# A nanobody against an Acinetobacter alpha/beta hydrolase

The target is an alpha/beta hydrolase from an unclassified Acinetobacter, possibly one domain of the protein.

Target sequence: MPWIQKNAPAKVDSKKTVLLGSSLGGLSSAYLALENPNQISHVVPLSGSFWWQNAPTDLPNGMSKIIRDKTSQPKQHWFITANSYESSRNNNELSILETSPIVAADLKSKGHDVHYQSYIGGHSYAVWQVALQDALKHFFVHK

Starting nanobody, numbered sequentially along the chain: QVQLQESGGGLVQPGGSLRLSCAASGTITDDHHFGWYRQAPGKERELVASIGSSDFEYYAESVEGRFTISRDNVKNTLYLQMNSLKPEDTAMYYCRDIDRRSWGQGTQVTVSS

Predicted complex (target, then binder):
Amino acid sequence: MPWIQKNAPAKVDSKKTVLLGSSLGGLSSAYLALENPNQISHVVPLSGSFWWQNAPTDLPNGMSKIIRDKTSQPKQHWFITANSYESSRNNNELSILETSPIVAADLKSKGHDVHYQSYIGGHSYAVWQVALQDALKHFFVHK
Amino acid sequence: QVQLQESGGGLVQPGGSLRLSCAASGTITDDHHFGWYRQAPGKERELVASIGSSDFEYYAESVEGRFTISRDNVKNTLYLQMNSLKPEDTAMYYCRDIDRRSWGQGTQVTVSS
Repeated sequence: MPWIQKNAPAKVDSKKTVLLGSSLGGLSSAYLALENPNQISHVVPLSGSFWWQNAPTDLPNGMSKIIRDKTSQPKQHWFITANSYESSRNNNELSILETSPIVAADLKSKGHDVHYQSYIGGHSYAVWQVALQDALKHFFVHK
Repeated sequence: QVQLQESGGGLVQPGGSLRLSCAASGTITDDHHFGWYRQAPGKERELVASIGSSDFEYYAESVEGRFTISRDNVKNTLYLQMNSLKPEDTAMYYCRDIDRRSWGQGTQVTVSS
């Protein structure tokens, strides 16, 4: 039995590292998690600023380029959220509400365990506190 | 260059159904994200539904449970099934290749008693 032979069954959860952030912190958390897949196992981008474009003209955002360029990566667990009032755009930029499900889809296509959840509300800590609780329950209570 | 053509709009009574189609002139790829947007007069275009890699689906809260996005990569066609239509669903509906920021020309949906 692999986990008996590896002598690590009761300590698997002690090596889990959660990286989380809101807005620009959500974008940064996603970026750092993808650059450090052996150190970061769980990621919670809350209303991530994925609208930020630094990508070729045929991609929706810079994060999509980073994700799609990965050819092999350890599986990570993602809880990605956006809020219903986060639909504003600037000069044809995609909104948080548009880009968050795109990032989720790209991550899923690369073999990550991805949960996407939208919430009613704006760009605020009140909603992010609820979303974070849901993320931690999703990751650690259901399992 | 227009690569997308919507069809299937029209006048329908509240509670009715419509299916919108979006024919793409090229191959629909599995790694692109496509969406249906709508625009009511005097409002900004809003994302209604999208479908992306691994057929990951997103729906706006206002349409969840009533609308279903799908695609047929053999026919190069994106679909929006709209059920239980309400007057507030009245808008011009556009399909979009979100990755390339390409728009269709739109098809009008009018829900009126």

All structures and effects of edits described here come from computer prediction, and none has been measured.

## The loops around target R68

When you put D99H+R100P into the binder, predicted affinity falls sharply. In the starting design, CDR3 residue D99 forms a salt bridge with target R68, rests on P60 and makes a backbone hydrogen bond with L59, while binder R100 only grazes the target. The mutant has no reliable pose. Histidine removes the negative charge and proline restricts the loop, so either could be responsible.

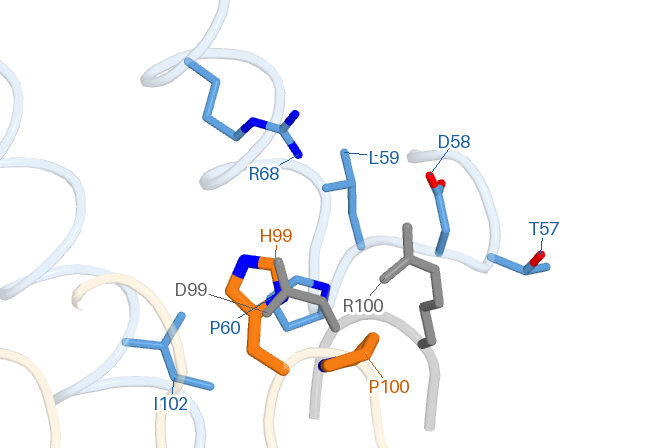
D99H+R100P near target L59, P60 and R68, with old side chains in gray, new ones in orange and target residues in blue. Here and below, any dashes link polar atoms that lie close in one sampled model; the discussion ignores those that don't recur across predictions.

Judged against the running best, the S53R+S54A mutant's predicted hold is firmer. In CDR2, S53 offers a hydrogen bond to target D106. Arginine makes this a salt bridge, adds a hydrogen bond to S109 and lies against R68 despite their like charges. A54 settles against target K108 and S109, which serine hardly reaches. Both edits plausibly help, and both are carried forward.

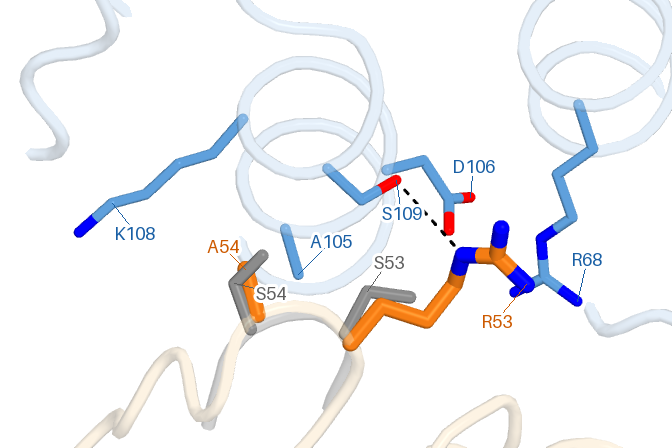
S53R+S54A beside target R68, D106, K108 and S109.

The predicted annotation for H32Y+H33Y is strongly affinity-reducing. CDR1 position 32 skims target D58 with either side chain. At 33, tyrosine keeps the histidine's contact with target I102 and adds A105. The extra contact does not explain the loss, although the larger ring may fit poorly against this helix.

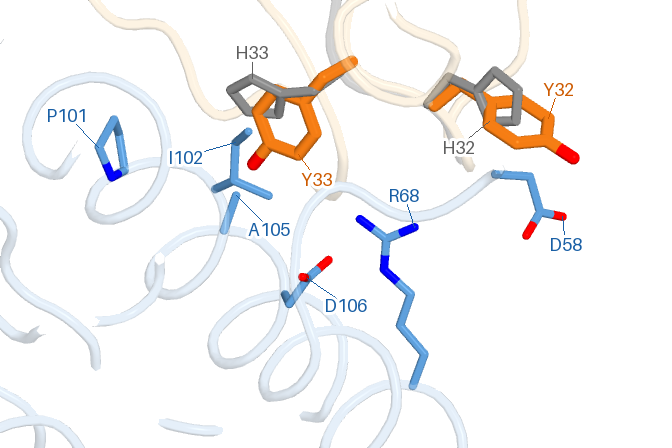
H32Y+H33Y with target D58, I102, A105 and D106.

## The CDR2 and CDR3 surfaces

With Y58I+R100Q in the binder, predicted affinity falls. CDR2 residue Y58 covers target L97, P101 and Y116, whereas isoleucine reaches only the last two. Binder F56 also trades target P101 for K108, and Q100 loses the arginine's faint touch on T57 and D58. The cost cannot be assigned to one edit.

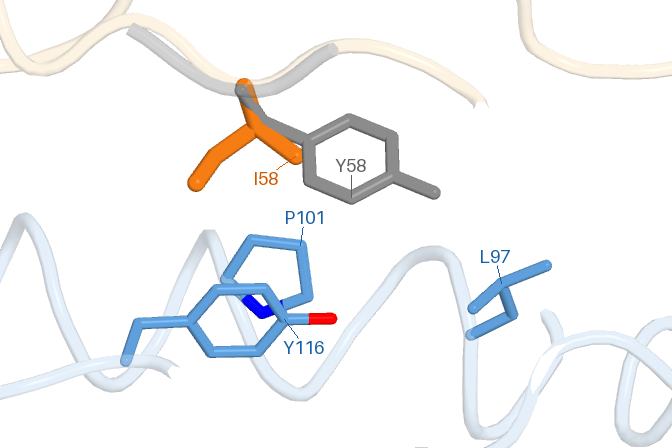
Y58I facing target L97, P101 and Y116.

The Y58K+R101I mutant's modelled hold is far looser than that of the running best, and no dependable pose emerges. Lysine would bring a charge to the largely nonpolar patch under Y58. In CDR3, isoleucine cannot replace the hydrogen bonds from R101 to the backbone of target L59 and P60. Either change could contribute.

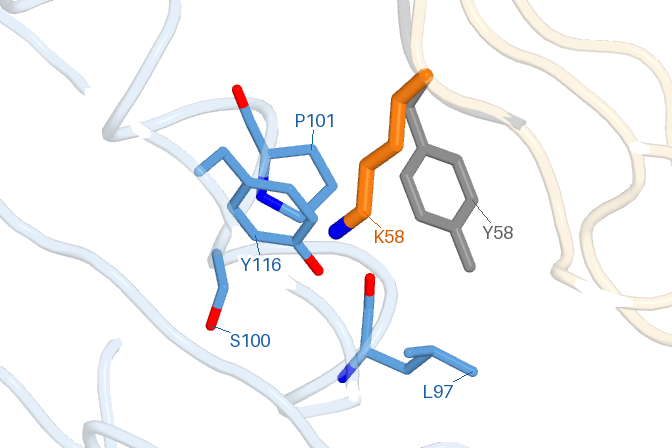
Y58K, laid onto the earlier design's pose, with target L97, S100, P101 and Y116.

A54F+I98V is annotated as affinity-neutral in the prediction. F54 adds target A105 to the alanine's contacts with K108 and S109. In CDR3, the shorter V98 keeps target L94 but exchanges I102 for E98. Neighboring contacts rearrange too, so the edits may be harmless or may offset each other. Neither is kept.

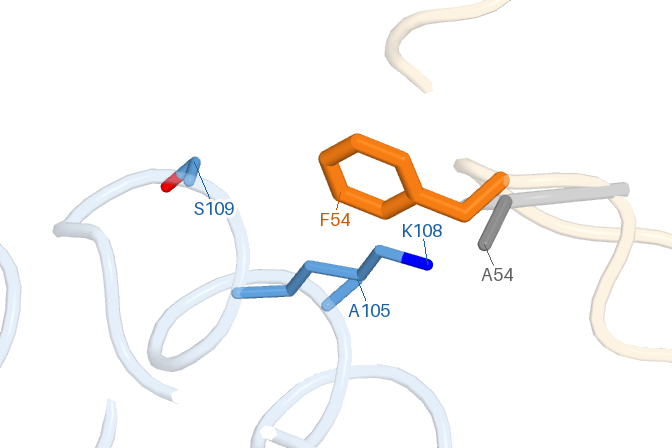
A54F near target A105, K108 and S109, with the old binder laid onto the new pose.

## The charged contacts

When you put R96L into the binder, expected affinity drops steeply. R96 in CDR3 forms a salt bridge with target E98, while leucine makes no lasting contact. The edit also removes a positive charge from near target R89, but that evidently does not compensate. Since this edit stands alone, it points to the E98 pairing as an anchor.

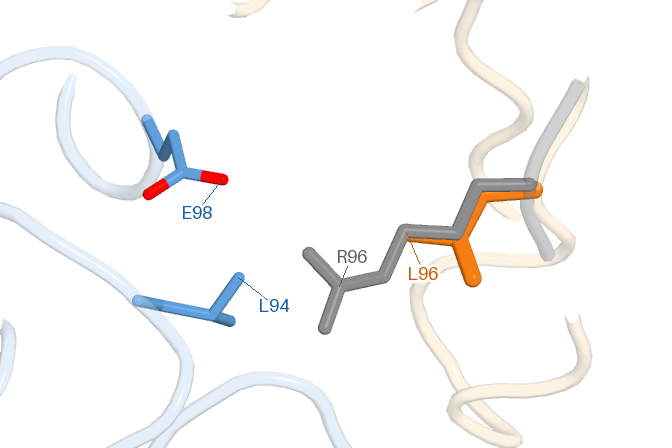
R96L opposite target L94 and E98.

Judged against the running best, D99T gives a looser predicted hold. Aspartate rests on target P60 and pairs with R68, whereas the neutral threonine only brushes D58 and P60. Losing these contacts is a plausible cost in this particular binder.

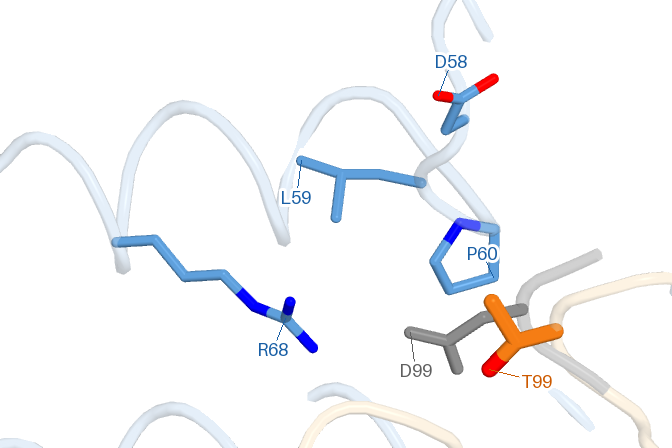
D99T beside target D58, P60 and R68.

The computed annotation for R53W+D99W is strongly affinity-reducing. The edits remove two salt bridges, from binder R53 to target D106 and from binder D99 to target R68. They also bring two bulky rings to a polar area. The mutant finds no convincing pose, and the effects cannot be separated.

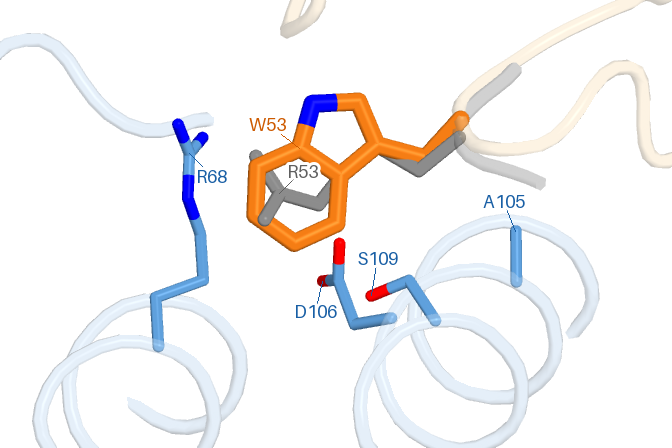
R53W with target R68, A105, D106 and S109.

## The helix and strand under CDR2

Putting F56Y+Y58D into the binder lowers predicted affinity greatly. F56 lies across target P101, A104, A105 and Y116. Tyrosine keeps the two alanines and meets K108, but loses P101 and Y116. Aspartate at binder position 58 gives up target L97 and sets a charge against P101 and Y116. A hydroxyl and a carboxylate probably suit this hydrophobic surface poorly.

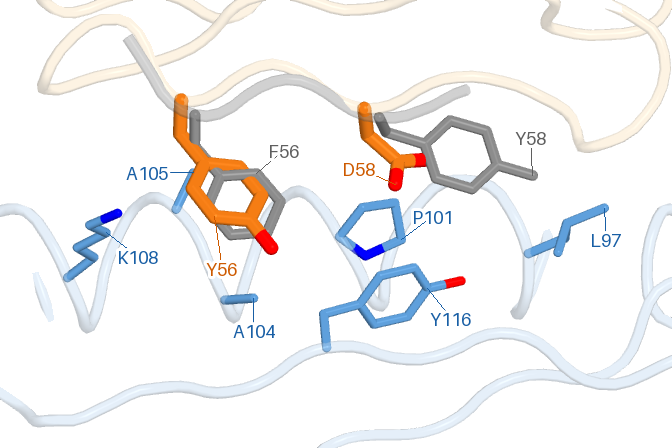
F56Y+Y58D over target L97, P101, A104, A105, K108 and Y116.

Against the running best, the E57P+Y58A mutant's computed hold is firmer. Position 57 has no steady target contact before or after. A58 gives up target L97 but keeps P101 and Y116, so covering L97 is not essential. Binder F56 leaves P101 and gains K108 and V114, and binder Y59 makes a new backbone hydrogen bond to target S118. A small side chain and a stiffer loop may together let CDR2 settle against the target strand. Both edits join the running best.

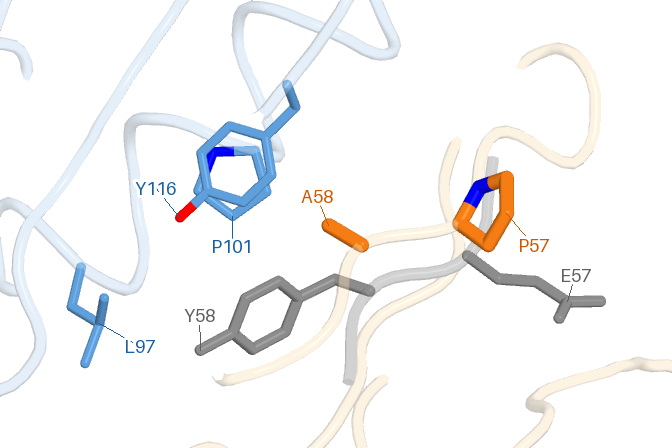
E57P+Y58A near target L97, P101 and Y116.

## The surface around target R68 and D106

For A54V+D99R, the predicted annotation is strongly affinity-reducing. V54 loses the alanine's contacts with target K108 and S109. R99 reaches target P60 and forms a salt bridge with D106, but puts a positive charge beside R68, the aspartate's former partner. The pose shifts, and binder A58 leaves target P101. Repulsion or a poor fit at 54 may outweigh the new contacts.

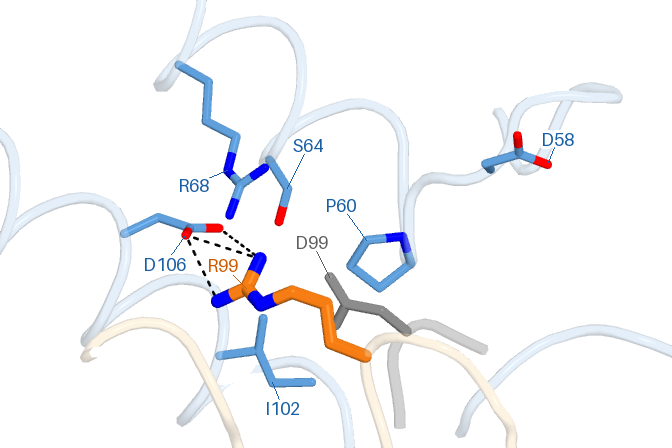
D99R among target P60, R68, I102 and D106.

When you put H33W into the binder, predicted affinity falls a long way. H33 lies against target I102 and, in the running best, hydrogen-bonds to D106. With tryptophan, no trustworthy pose remains. Taken with the earlier tyrosine mutant, this suggests that the site has little room for a ring larger than histidine's.

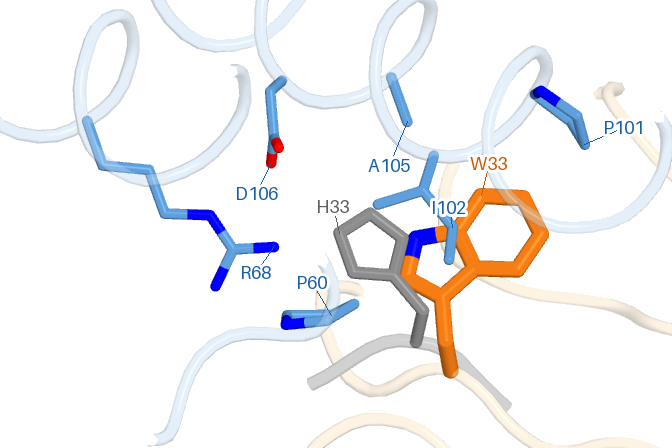
H33W with target R68, P101, I102, A105 and D106.

Compared with the running best, the D31M mutant's predicted hold is neither firmer nor looser. D31 in CDR1 only skims target R68, and methionine finds no steady partner. Binder R101 gains a hydrogen bond to the backbone of target L59, with no net benefit. Side chain 31 appears peripheral, and aspartate stays.

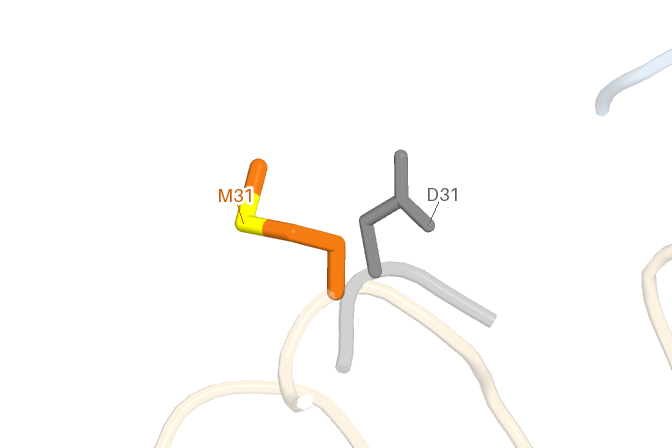
D31M, with no target residue close enough to be drawn.

## The hydrophobic patch and the rim

F56L is annotated as strongly affinity-reducing in the model. Leucine keeps target A104, A105 and K108 but loses V114 and Y116. The backbone hydrogen bonds from binder Y59 and E61 to target S118 also disappear, and new CDR3 contacts do not make up for them. Hydrophobicity alone seems insufficient: the phenyl ring probably supplies the reach to span helix and strand.

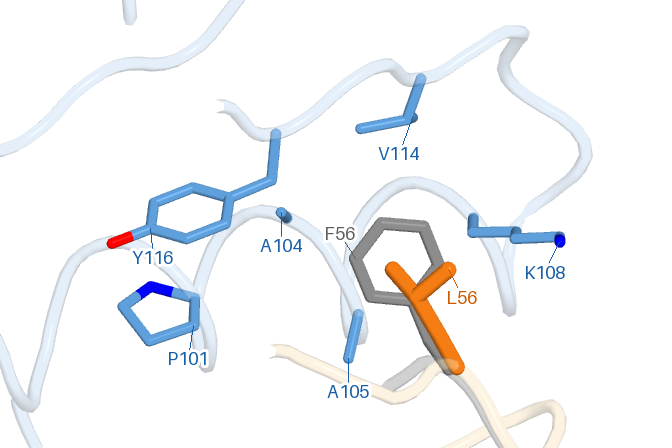
F56L against target A104, A105, K108, V114 and Y116.

When you put D99N+R101L into the binder, predicted affinity holds. N99 gives up the salt bridge with target R68 and lightly touches D58 and P60. L101 only grazes target L94, on which the arginine rests, and binder R53 moves away from R68. Both CDR3 charges appear dispensable here, at least when removed together. The running best is unchanged.

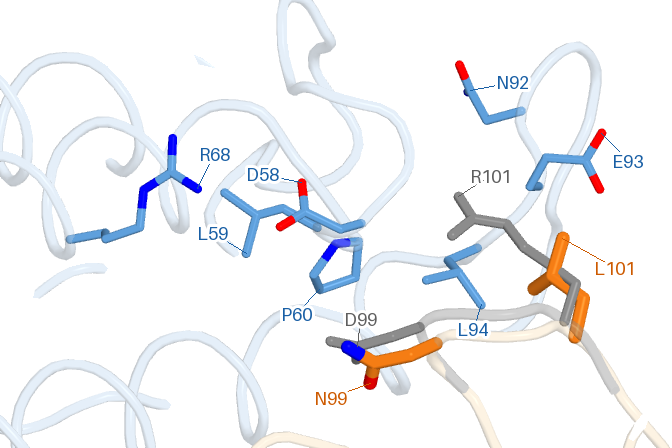
D99N+R101L near target D58, P60, R68 and L94.

Judged against the running best, which now carries E57P+Y58A, the D99T mutant's predicted hold is firmer. Threonine again gives up the salt bridge with target R68 and just brushes D58 and P60. These contacts explain neither the gain nor why the same edit lost earlier. The remodelled CDR2 may have changed what CDR3 needs to contribute. D99T is carried forward.

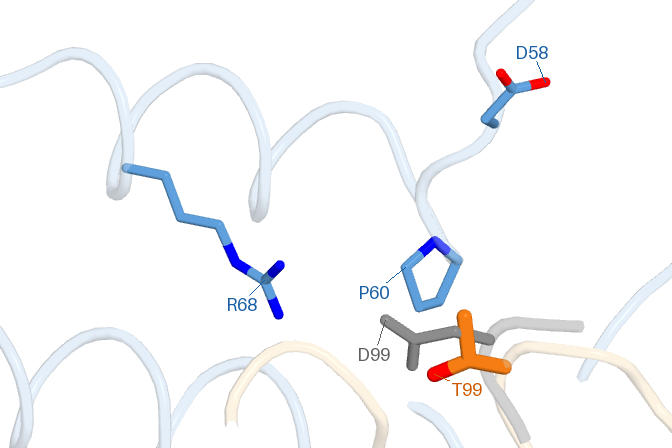
D99T with target D58, P60 and R68.

The predicted annotation for A54Y is strongly affinity-reducing. Tyrosine keeps target S109 but loses K108. Binder H33 gains a hydrogen bond to target R68, while binder F56 loses target V114 and framework E64 loses its hydrogen bond to target Q117. The edit seems to unsettle the strand contacts. Bulk alone is an incomplete explanation, since phenylalanine was tolerated alongside I98V in an earlier binder.

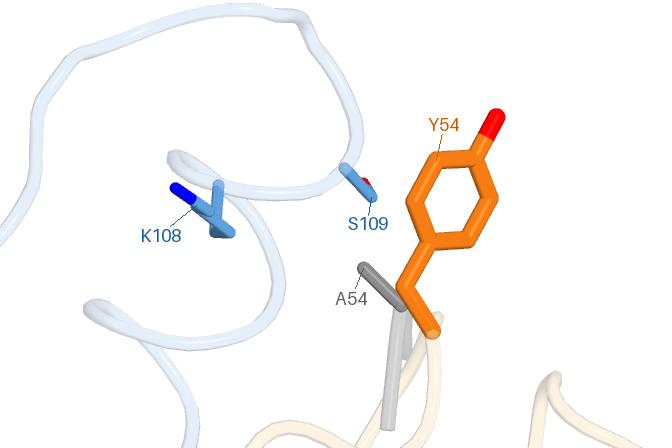
A54Y beside target K108 and S109.

## The whole interface

The best design carries S53R+S54A+E57P+Y58A+D99T. Its predicted binding is far better than that of the starting nanobody, and its interface is modelled with confidence.

Final sequence: QVQLQESGGGLVQPGGSLRLSCAASGTITDDHHFGWYRQAPGKERELVASIGRADFPAYAESVEGRFTISRDNVKNTLYLQMNSLKPEDTAMYYCRDITRRSWGQGTQVTVSS

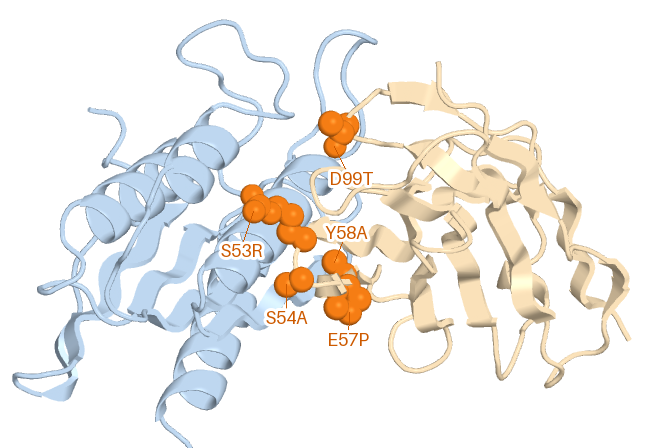
The final complex, with the target in pale blue, the binder in pale orange and side chains that differ from the start as orange spheres.

The predictions favor a binder with three well-supported side chains. R96 supplies a positive partner for target E98, which framework Y37 and L47 also contact. F56 spreads an aromatic ring from target A104, A105 and K108 across to V114 and Y116. H33 fits a compact ring against target P101 and I102.

Around these, the predictions favor A54 against target K108 and S109, together with R53, which in the final model lies on R68 and S109 without its earlier salt bridge to D106. They also favor P57 paired with a small, nonpolar A58, a combination accompanied by backbone hydrogen bonding to target S118. Binder position 99 depends on context, with aspartate preferred before that CDR2 change and threonine after it. The side chain at 31 appears to matter little.

The predictions disfavor leucine at 56 or 96, larger rings at 33 and tyrosine at 54. With less certainty, because these edits came in pairs, they also disfavor a hydroxyl on the ring at 56, a charge at 58 and a bulky or positive residue at 99.